Fitting a nanobody to a DUF4440 protein

Exposed aromatic rings and bare backbone ask different things of a binder: the rings favor nonpolar cover, while the backbone needs hydrogen-bond partners to replace water. This site, on a DUF4440 domain-containing protein from Cyclobacteriaceae, has both. All structures and binding outcomes here are computed, and none has been tested experimentally.

Target: MDDVLITTGAGTLISGKKALQDYIKRASGPKMYWIRTPEEIKVNPESKLAWETGTWKGYFEDSDKPVVGGNYSAQWTKKSGIWLIQSQLFVTLTLE

Starting nanobody: QVQLVESGGGLVQAGGSLRLSCAASGRTDSIDLMGWFRQAPGKERDIVAAISVLSGITYYADSVKGRFTISRDNAKNTVYLQMNSLKPEDTAVYYCNAIRINPGTGRVYNSWGQGTQVTVSS

Modelled complex:
């Protein structure tokens, strides 16, 4: 989305598609991959909004063992005629 | 801002042991992982081991599994790398690392220490 809003785990606000792309280009560090598992999606067709919640896990690139994870939520919007993520919130929790 | 201070490097004969320490200070409440990387001359900086702050889950590169152990003292915000059965190929500058994760962007952000030299003679 051109007007996407994302908060980082450290509270940094990233507003808009360009700012998100620029933020991603500046990131560096060990290669990791992420798996999100949706657990619930609720849609309000009148407002053209959807609410998604689920879990997430992070892995070092050459491992199938998660080292970090938690819960997430996402708000989707059909503002442009297709469903796009408008915002995402993440929290790191203890893995069991 | 996170400050990381390493100690414990040095010269050791093959088969020997060293213990590296890294004390973290400053804004440590946002750190998700702490770990160790190493860089040998002419090579890229590679991950050695990491530990998750909240869960204590560890990760080891294949080249050090069974020989190195990472641990953390939560009360002192300090991580340790116990290096046993050292080999000449372990010779490198070892860097302490603090990793902050943003799953929304899919990226990680690093703070680095200044590095400590480990030299393993044959």
């Amino acid at each position: 989305m051109d007007d996407v809003l994302i908060t980082t785990g450290a509270g940094t606000l990233i507003s808009g598609k360009k700012a998100l792309q620029d933020y991603i280009k500046r990131a560096s560090g060990p290669k990791m991959y992420w798996i999100r598992t949706p657990e619930e999606i609720k849609v309000n067709p009148e407002s053209k909004l959807a609410w998604e919640t689920g879990t997430w896990k992070g892995y070092f690139e050459d491992s199938d063992k998660p080292v970090v994870g938690g819960n997430y939520s996402a708000q989707w919007t059909k503002k442009s005629g297709i469903w796009l993520i408008q915002s995402q919130l993440f929290v790191t929790l203890t893995l069991e | 801002q996170v400050q990381l201070v390493e100690s414990g490097g040095g010269l050791v004969q093959a088969g020997g042991s060293l213990r590296l320490s890294c004390a973290a200070s400053g804004r440590t409440d946002s750190i998700d992982l702490m770990g160790w990387f190493r860089q040998a001359p002419g090579k890229e900086r590679d991950i050695v081991a990491a530990i998750s702050v909240l869960s204590g889950i560890t990760y080891y590169a294949d080249s050090v599994k069974g020989r190195f152990t990472i641990s953390r003292d939560n009360a002192k915000n300090t991580v340790y790398l116990q290096m046993n059965s050292l080999k000449p190929e372990d010779t490198a500058v070892y860097y302490c690392n603090a990793i902050r994760i943003n799953p929304g962007t899919g990226r990680v952000y690093n703070s680095w220490g200044q590095g400590t030299q480990v030299t393993v003679s044959s």

Numbering is sequential along each chain, with no antibody scheme. Every replacement is in the binder, and each mutant is compared with the working design, the best so far.

1. Q: Would V108T be a predicted gain or loss for binding?
A: A gain, and it enters the working design. In CDR3, V108 only grazes target W34. Threonine is similar in shape but adds a hydroxyl, which hydrogen-bonds to the backbone of target S28 and probably explains the improvement.

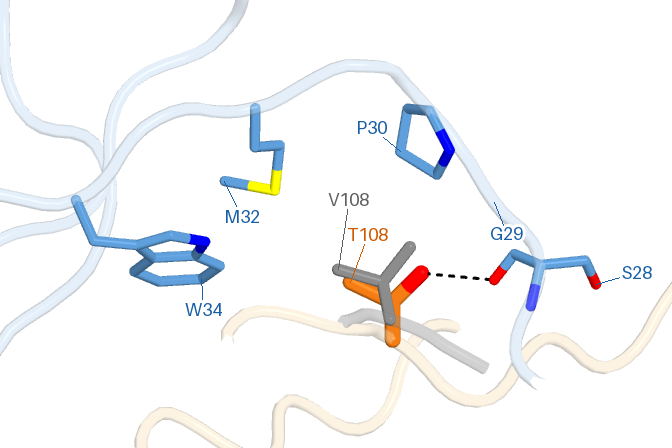
V108T near target S28, G29 and W34, with the old side chain gray, the new one orange and target residues blue. Dashes in these pictures mark polar contacts in a single prediction; only those that persist from model to model count as bonds in the text.

2. Q: Is predicted binding enhanced by I99Y with I101L?
A: No, greatly diminished. These CDR3 isoleucines rest against the target, I99 on P30 and I101 on W34 and V68. The mutant has no reliable modelled pose, so neither replacement can be singled out.

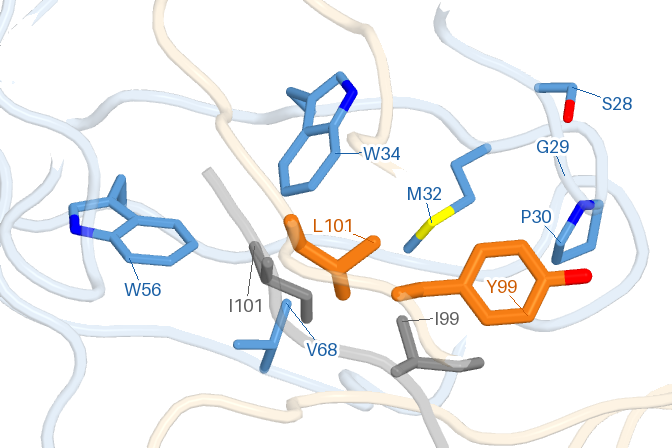
I99Y and I101L near target P30, W34 and V68.

3. Q: How does modelled binding shift, if at all, with S55T?
A: It shifts downward. In CDR2, S55 hydrogen-bonds to the backbone of target L95, whereas threonine leans on target V67. The pose moves, and despite some new packing, binder D32 loses its bond to target T92. The extra methyl may not fit the original arrangement.

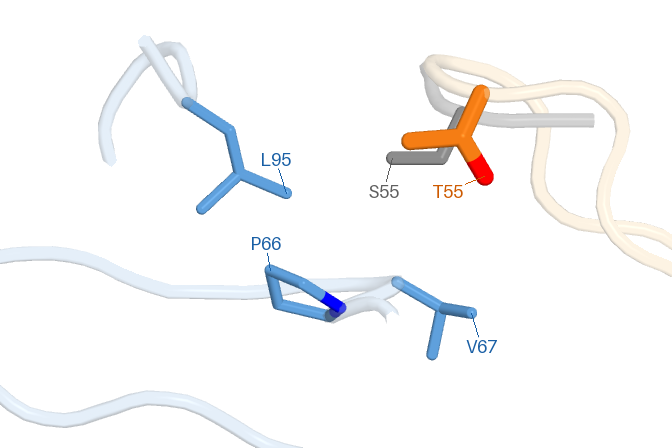
S55T near target V67 and L95, with the old binder laid onto the new pose.

4. Q: Would you keep N110S or drop it?
A: Keep it; predicted binding improves. In CDR3, N110 bonds through its side chain to the backbone of target S28, while serine reaches S28 through its own backbone. Binder T108 gains packing and hydrogen bonds with target G29, suggesting that the smaller residue lets the loop settle closer.

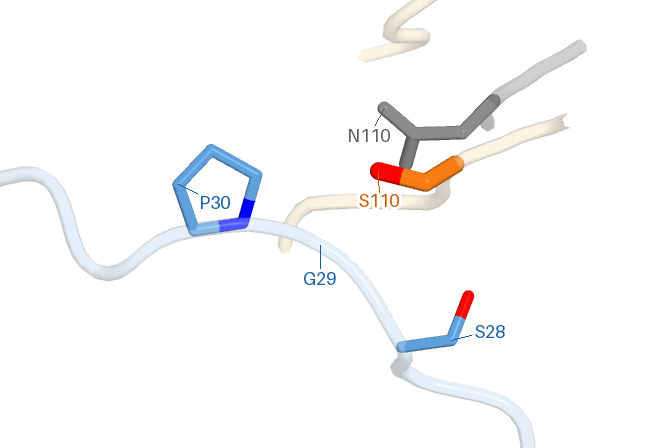
N110S near target S28 and G29.

5. Q: Does the S52M mutant hold the target more tightly?
A: Seemingly not; its predicted grip loosens sharply. S52 in CDR2 hydrogen-bonds to the backbone of target V67. No dependable pose emerges with methionine, whose longer side chain lacks a hydroxyl and may find no room.

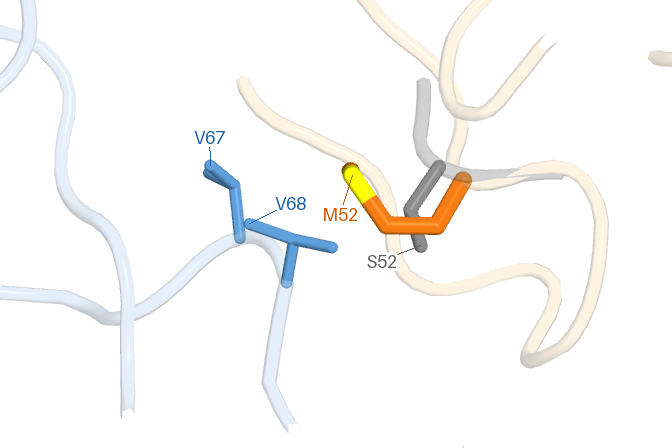
S52M near target V67 and V68.

6. Q: In which direction do I57V and S110P together shift affinity?
A: Downward; predicted affinity drops steeply. Shortening I57 in CDR2 keeps contact with target V67 but gives up L95. Proline, which has no backbone NH, lies against target S28 and G29 without serine's hydrogen bond, and binder T108 loses one bond to G29. Either replacement could be responsible.

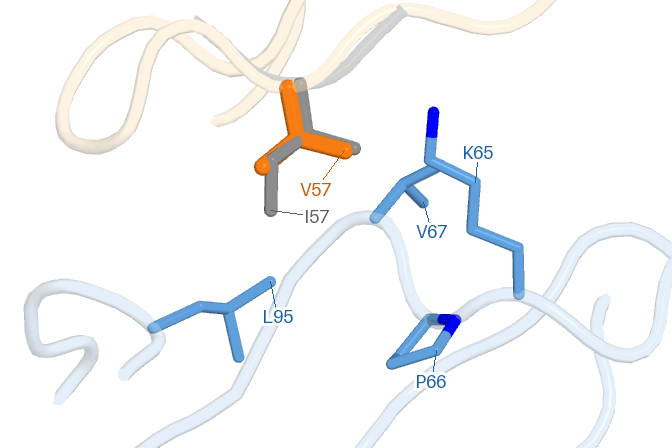
I57V near target V67 and L95.

7. Q: Would I31T be a gain or a loss?
A: Neither, as modelled, so the working design stands. Neither side chain at this CDR1 position makes lasting contact with the target.

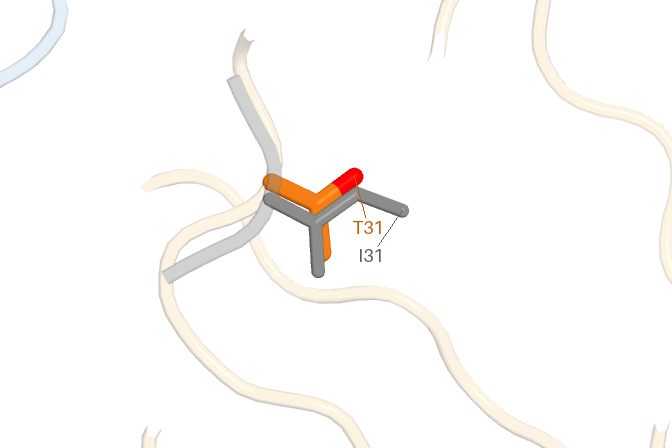
I31T, with no target residue close enough to draw.

8. Q: Is binding enhanced by combining R100E, I101V and Y109L?
A: Yes, enhanced in the prediction, and all three CDR3 replacements carry forward. R100 has no stable partner, whereas glutamate hydrogen-bonds to target T8 and T12. V101 retains isoleucine's packing on target W34, W56 and V68 and adds a backbone bond with G9. L109 still covers target Y23 and R26 but gives up A27 and tyrosine's hydrogen bond. Binder S52 also loses its bond to target V67. The new polar contacts plausibly outweigh the losses, though the credit cannot be divided.

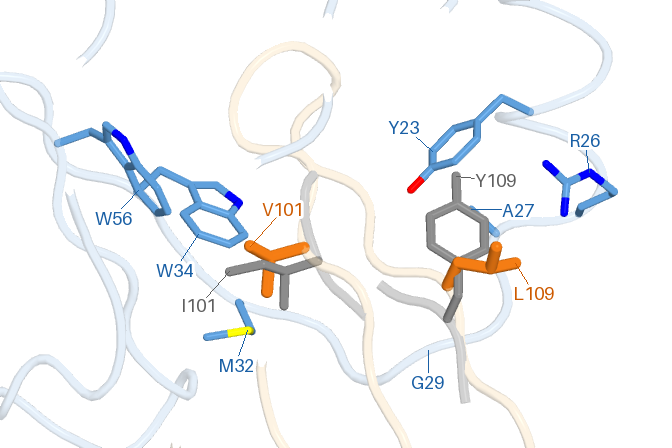
I101V and Y109L near target Y23, R26, W34 and W56.

9. Q: How does binding shift with L33Y, L54R and V101T?
A: It shifts far downward in the prediction. All three original residues pack against the target: L33 in CDR1 on M32 and V67, L54 in CDR2 on L93 and T94, and V101 on W34, W56 and V68. Added bulk or polarity could upset any of these patches, but no trustworthy pose shows which.

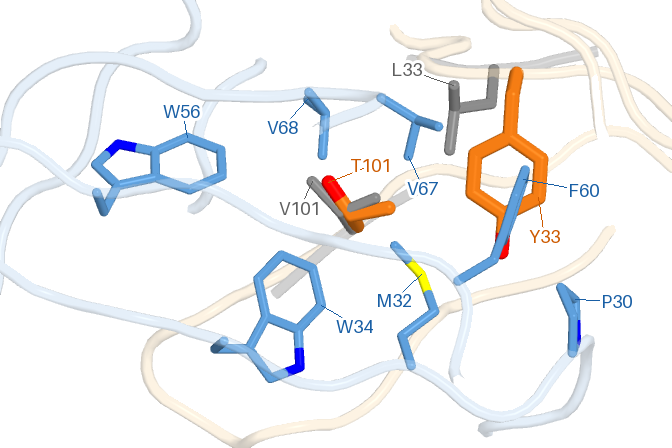
L33Y and V101T near target M32, W34, W56 and V67.

10. Q: On the current working design, would you keep I31T or drop it?
A: Either way; predicted binding hardly shifts. The position again lacks a steady target partner, and isoleucine stays.

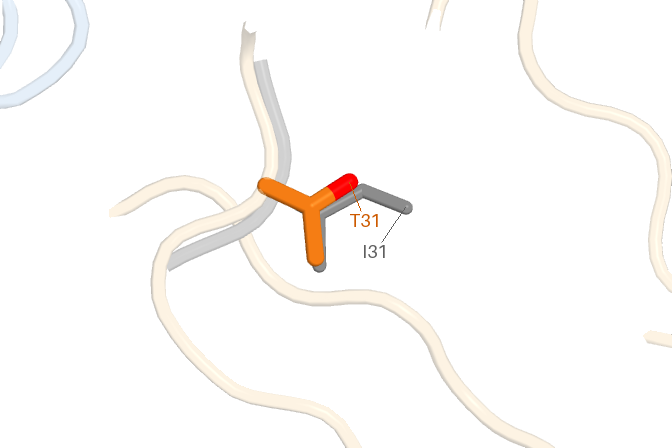
I31T, with no target residue within drawing range.

11. Q: Does the L33F mutant hold on more tightly?
A: Seemingly not; its modelled grip is much looser. Phenylalanine keeps leucine's contacts with target M32 and V67 and adds F60 and V68. The contacts do not explain the drop, though a rigid ring may crowd this spot.

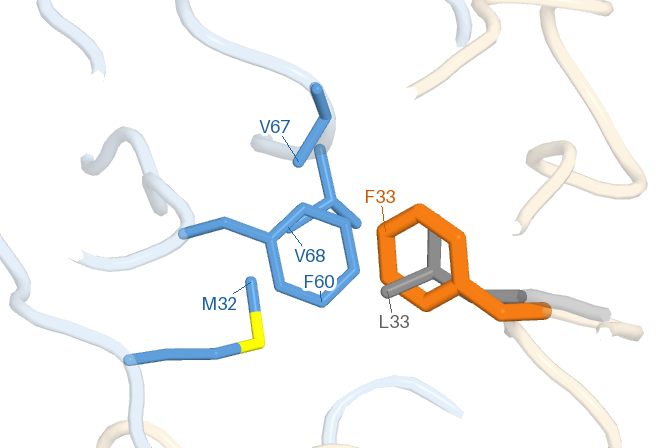
L33F near target M32, F60, V67 and V68.

12. Q: Which way do D32E and T105A move affinity?
A: Upward; predicted affinity rises, and both join the working design. In CDR1, the longer glutamate keeps aspartate's bond to target T92, packs against G9 and A10, and bonds to the A10 backbone. In CDR3, T105 brushes target I6, L20 and Y23, and alanine only L20. Binder R107 and T108 gain packing on target I24 and W34, respectively. Glutamate's reach is a plausible cause, but it is not tested alone.

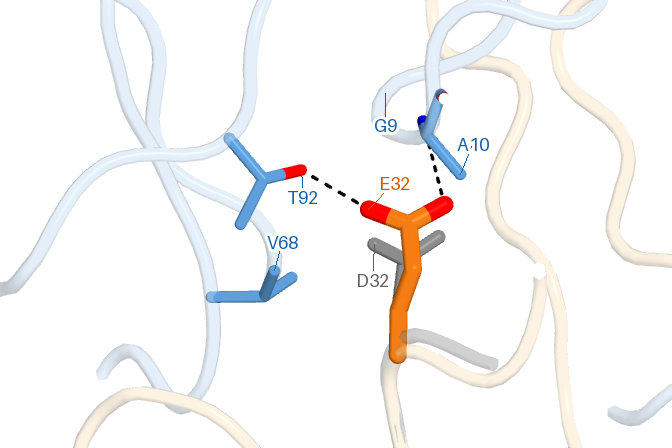
D32E near target G9, A10 and T92.

13. Q: Would G106T be a gain or a loss?
A: A large predicted loss. G106 in CDR3 skims target W34, and threonine adds only faint contact with K31 and M32. New hydrogen bonds form nearby, but binder T108 loses packing and a bond at target G29, and binder R107 leaves target I24 and approaches the like-charged K31. The loop may need glycine's flexibility.

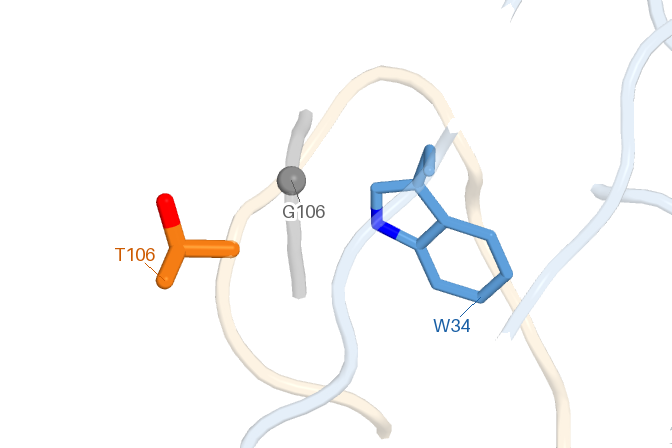
G106T near target W34.

14. Q: Is binding enhanced by I99Y alone?
A: No, it is predicted to diminish. Tyrosine keeps the contact with target P30 and adds F60, but binder L33 trades target M32 for V68, and binder T108 loses a bond to target G29. The ring seems to unsettle its neighbors.

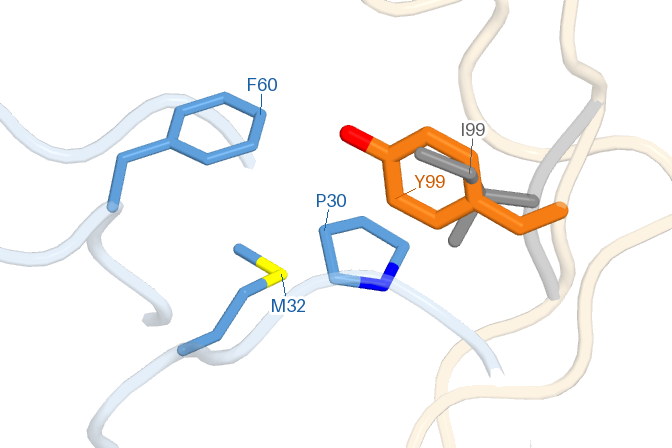
I99Y near target P30, M32 and F60.

15. Q: How does binding shift with P103H, G104Q and G106M?
A: Far downward, by prediction. Histidine keeps proline's packing on target W34, W56 and F90 but loses the backbone bond to R36. Glutamine exchanges glycine's bond to target Q88 for packing on I6, L20 and I24. Methionine gains contacts with target K31 and M32, while binder E32 loses its bond to target A10. Removing a proline and two glycines probably reshapes CDR3, with no single culprit identifiable.

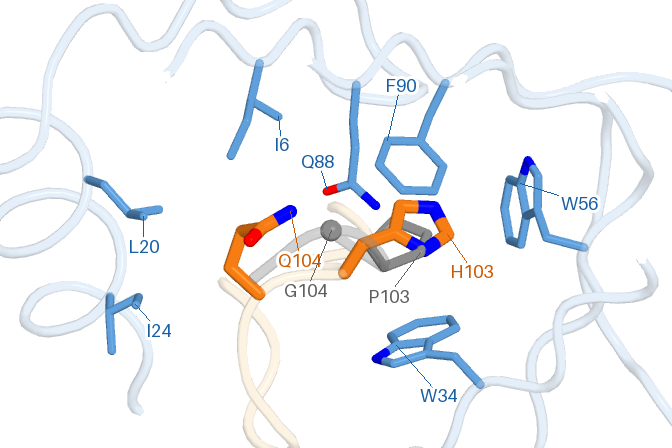
P103H and G104Q near target I24, W34, W56, Q88 and F90.

16. Q: Would you keep V101L or drop it?
A: Drop it; predicted binding suffers. Leucine preserves the backbone bond with target G9 and packing on W34 and V68, but loses W56. Valine and isoleucine both branch next to the backbone, a shape that may suit this pocket better.

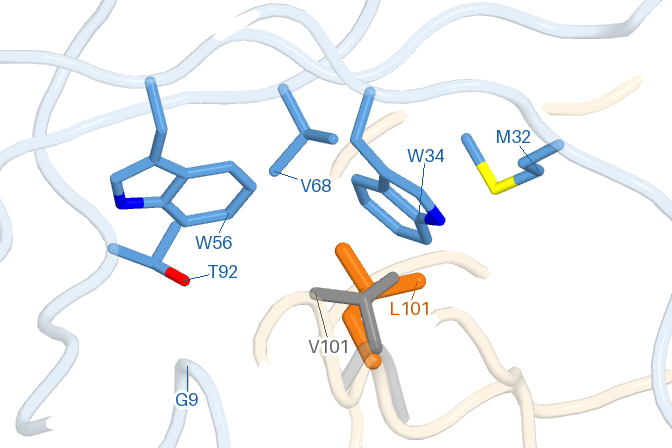
V101L near target G9, W34, W56 and V68.

The best design overall comes from mutant 12. It carries D32E, R100E, I101V, T105A, V108T, Y109L and N110S, and has a confidently modelled interface with much better predicted binding than the start.

Final nanobody: QVQLVESGGGLVQAGGSLRLSCAASGRTDSIELMGWFRQAPGKERDIVAAISVLSGITYYADSVKGRFTISRDNAKNTVYLQMNSLKPEDTAVYYCNAIEVNPGAGRTLSSWGQGTQVTVSS

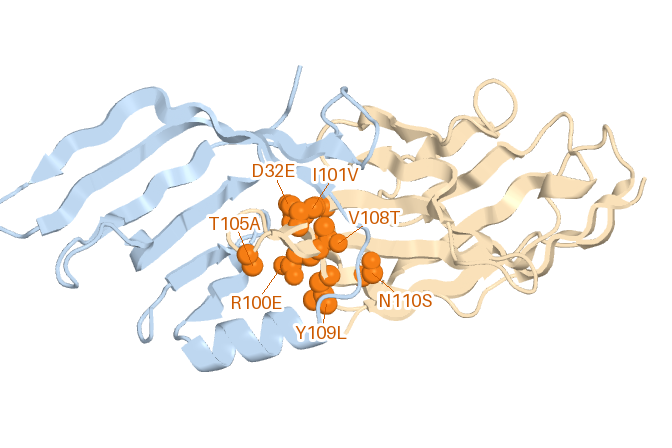
The final complex, with the target pale blue, the binder pale orange and side chains that differ from the start as orange spheres.

So what does this target want? The predictions favor compact nonpolar side chains on its hydrophobic patches: binder L33 on target M32 and V67, I99 on P30, and V101 and P103 against W34 and W56. Binder I47, A50 and Y59 cover target F60, while L54 and I57 meet the target's C-terminal stretch.

Around that core, they favor small hydroxyl-bearing residues near target backbone, at binder positions 52, 55, 108 and 110. Glutamates at binder 32 and 100 reach the target's T8 to T12 segment, though both arrive alongside other replacements.

The predictions argue against aromatic rings at binder 33 and 99, extra bulk at 52 and 55, leucine at 101, and replacing G106. Position 31 appears indifferent between isoleucine and threonine. Added contacts alone are a poor guide, since several mutants touch more of the target and are still predicted to bind less well.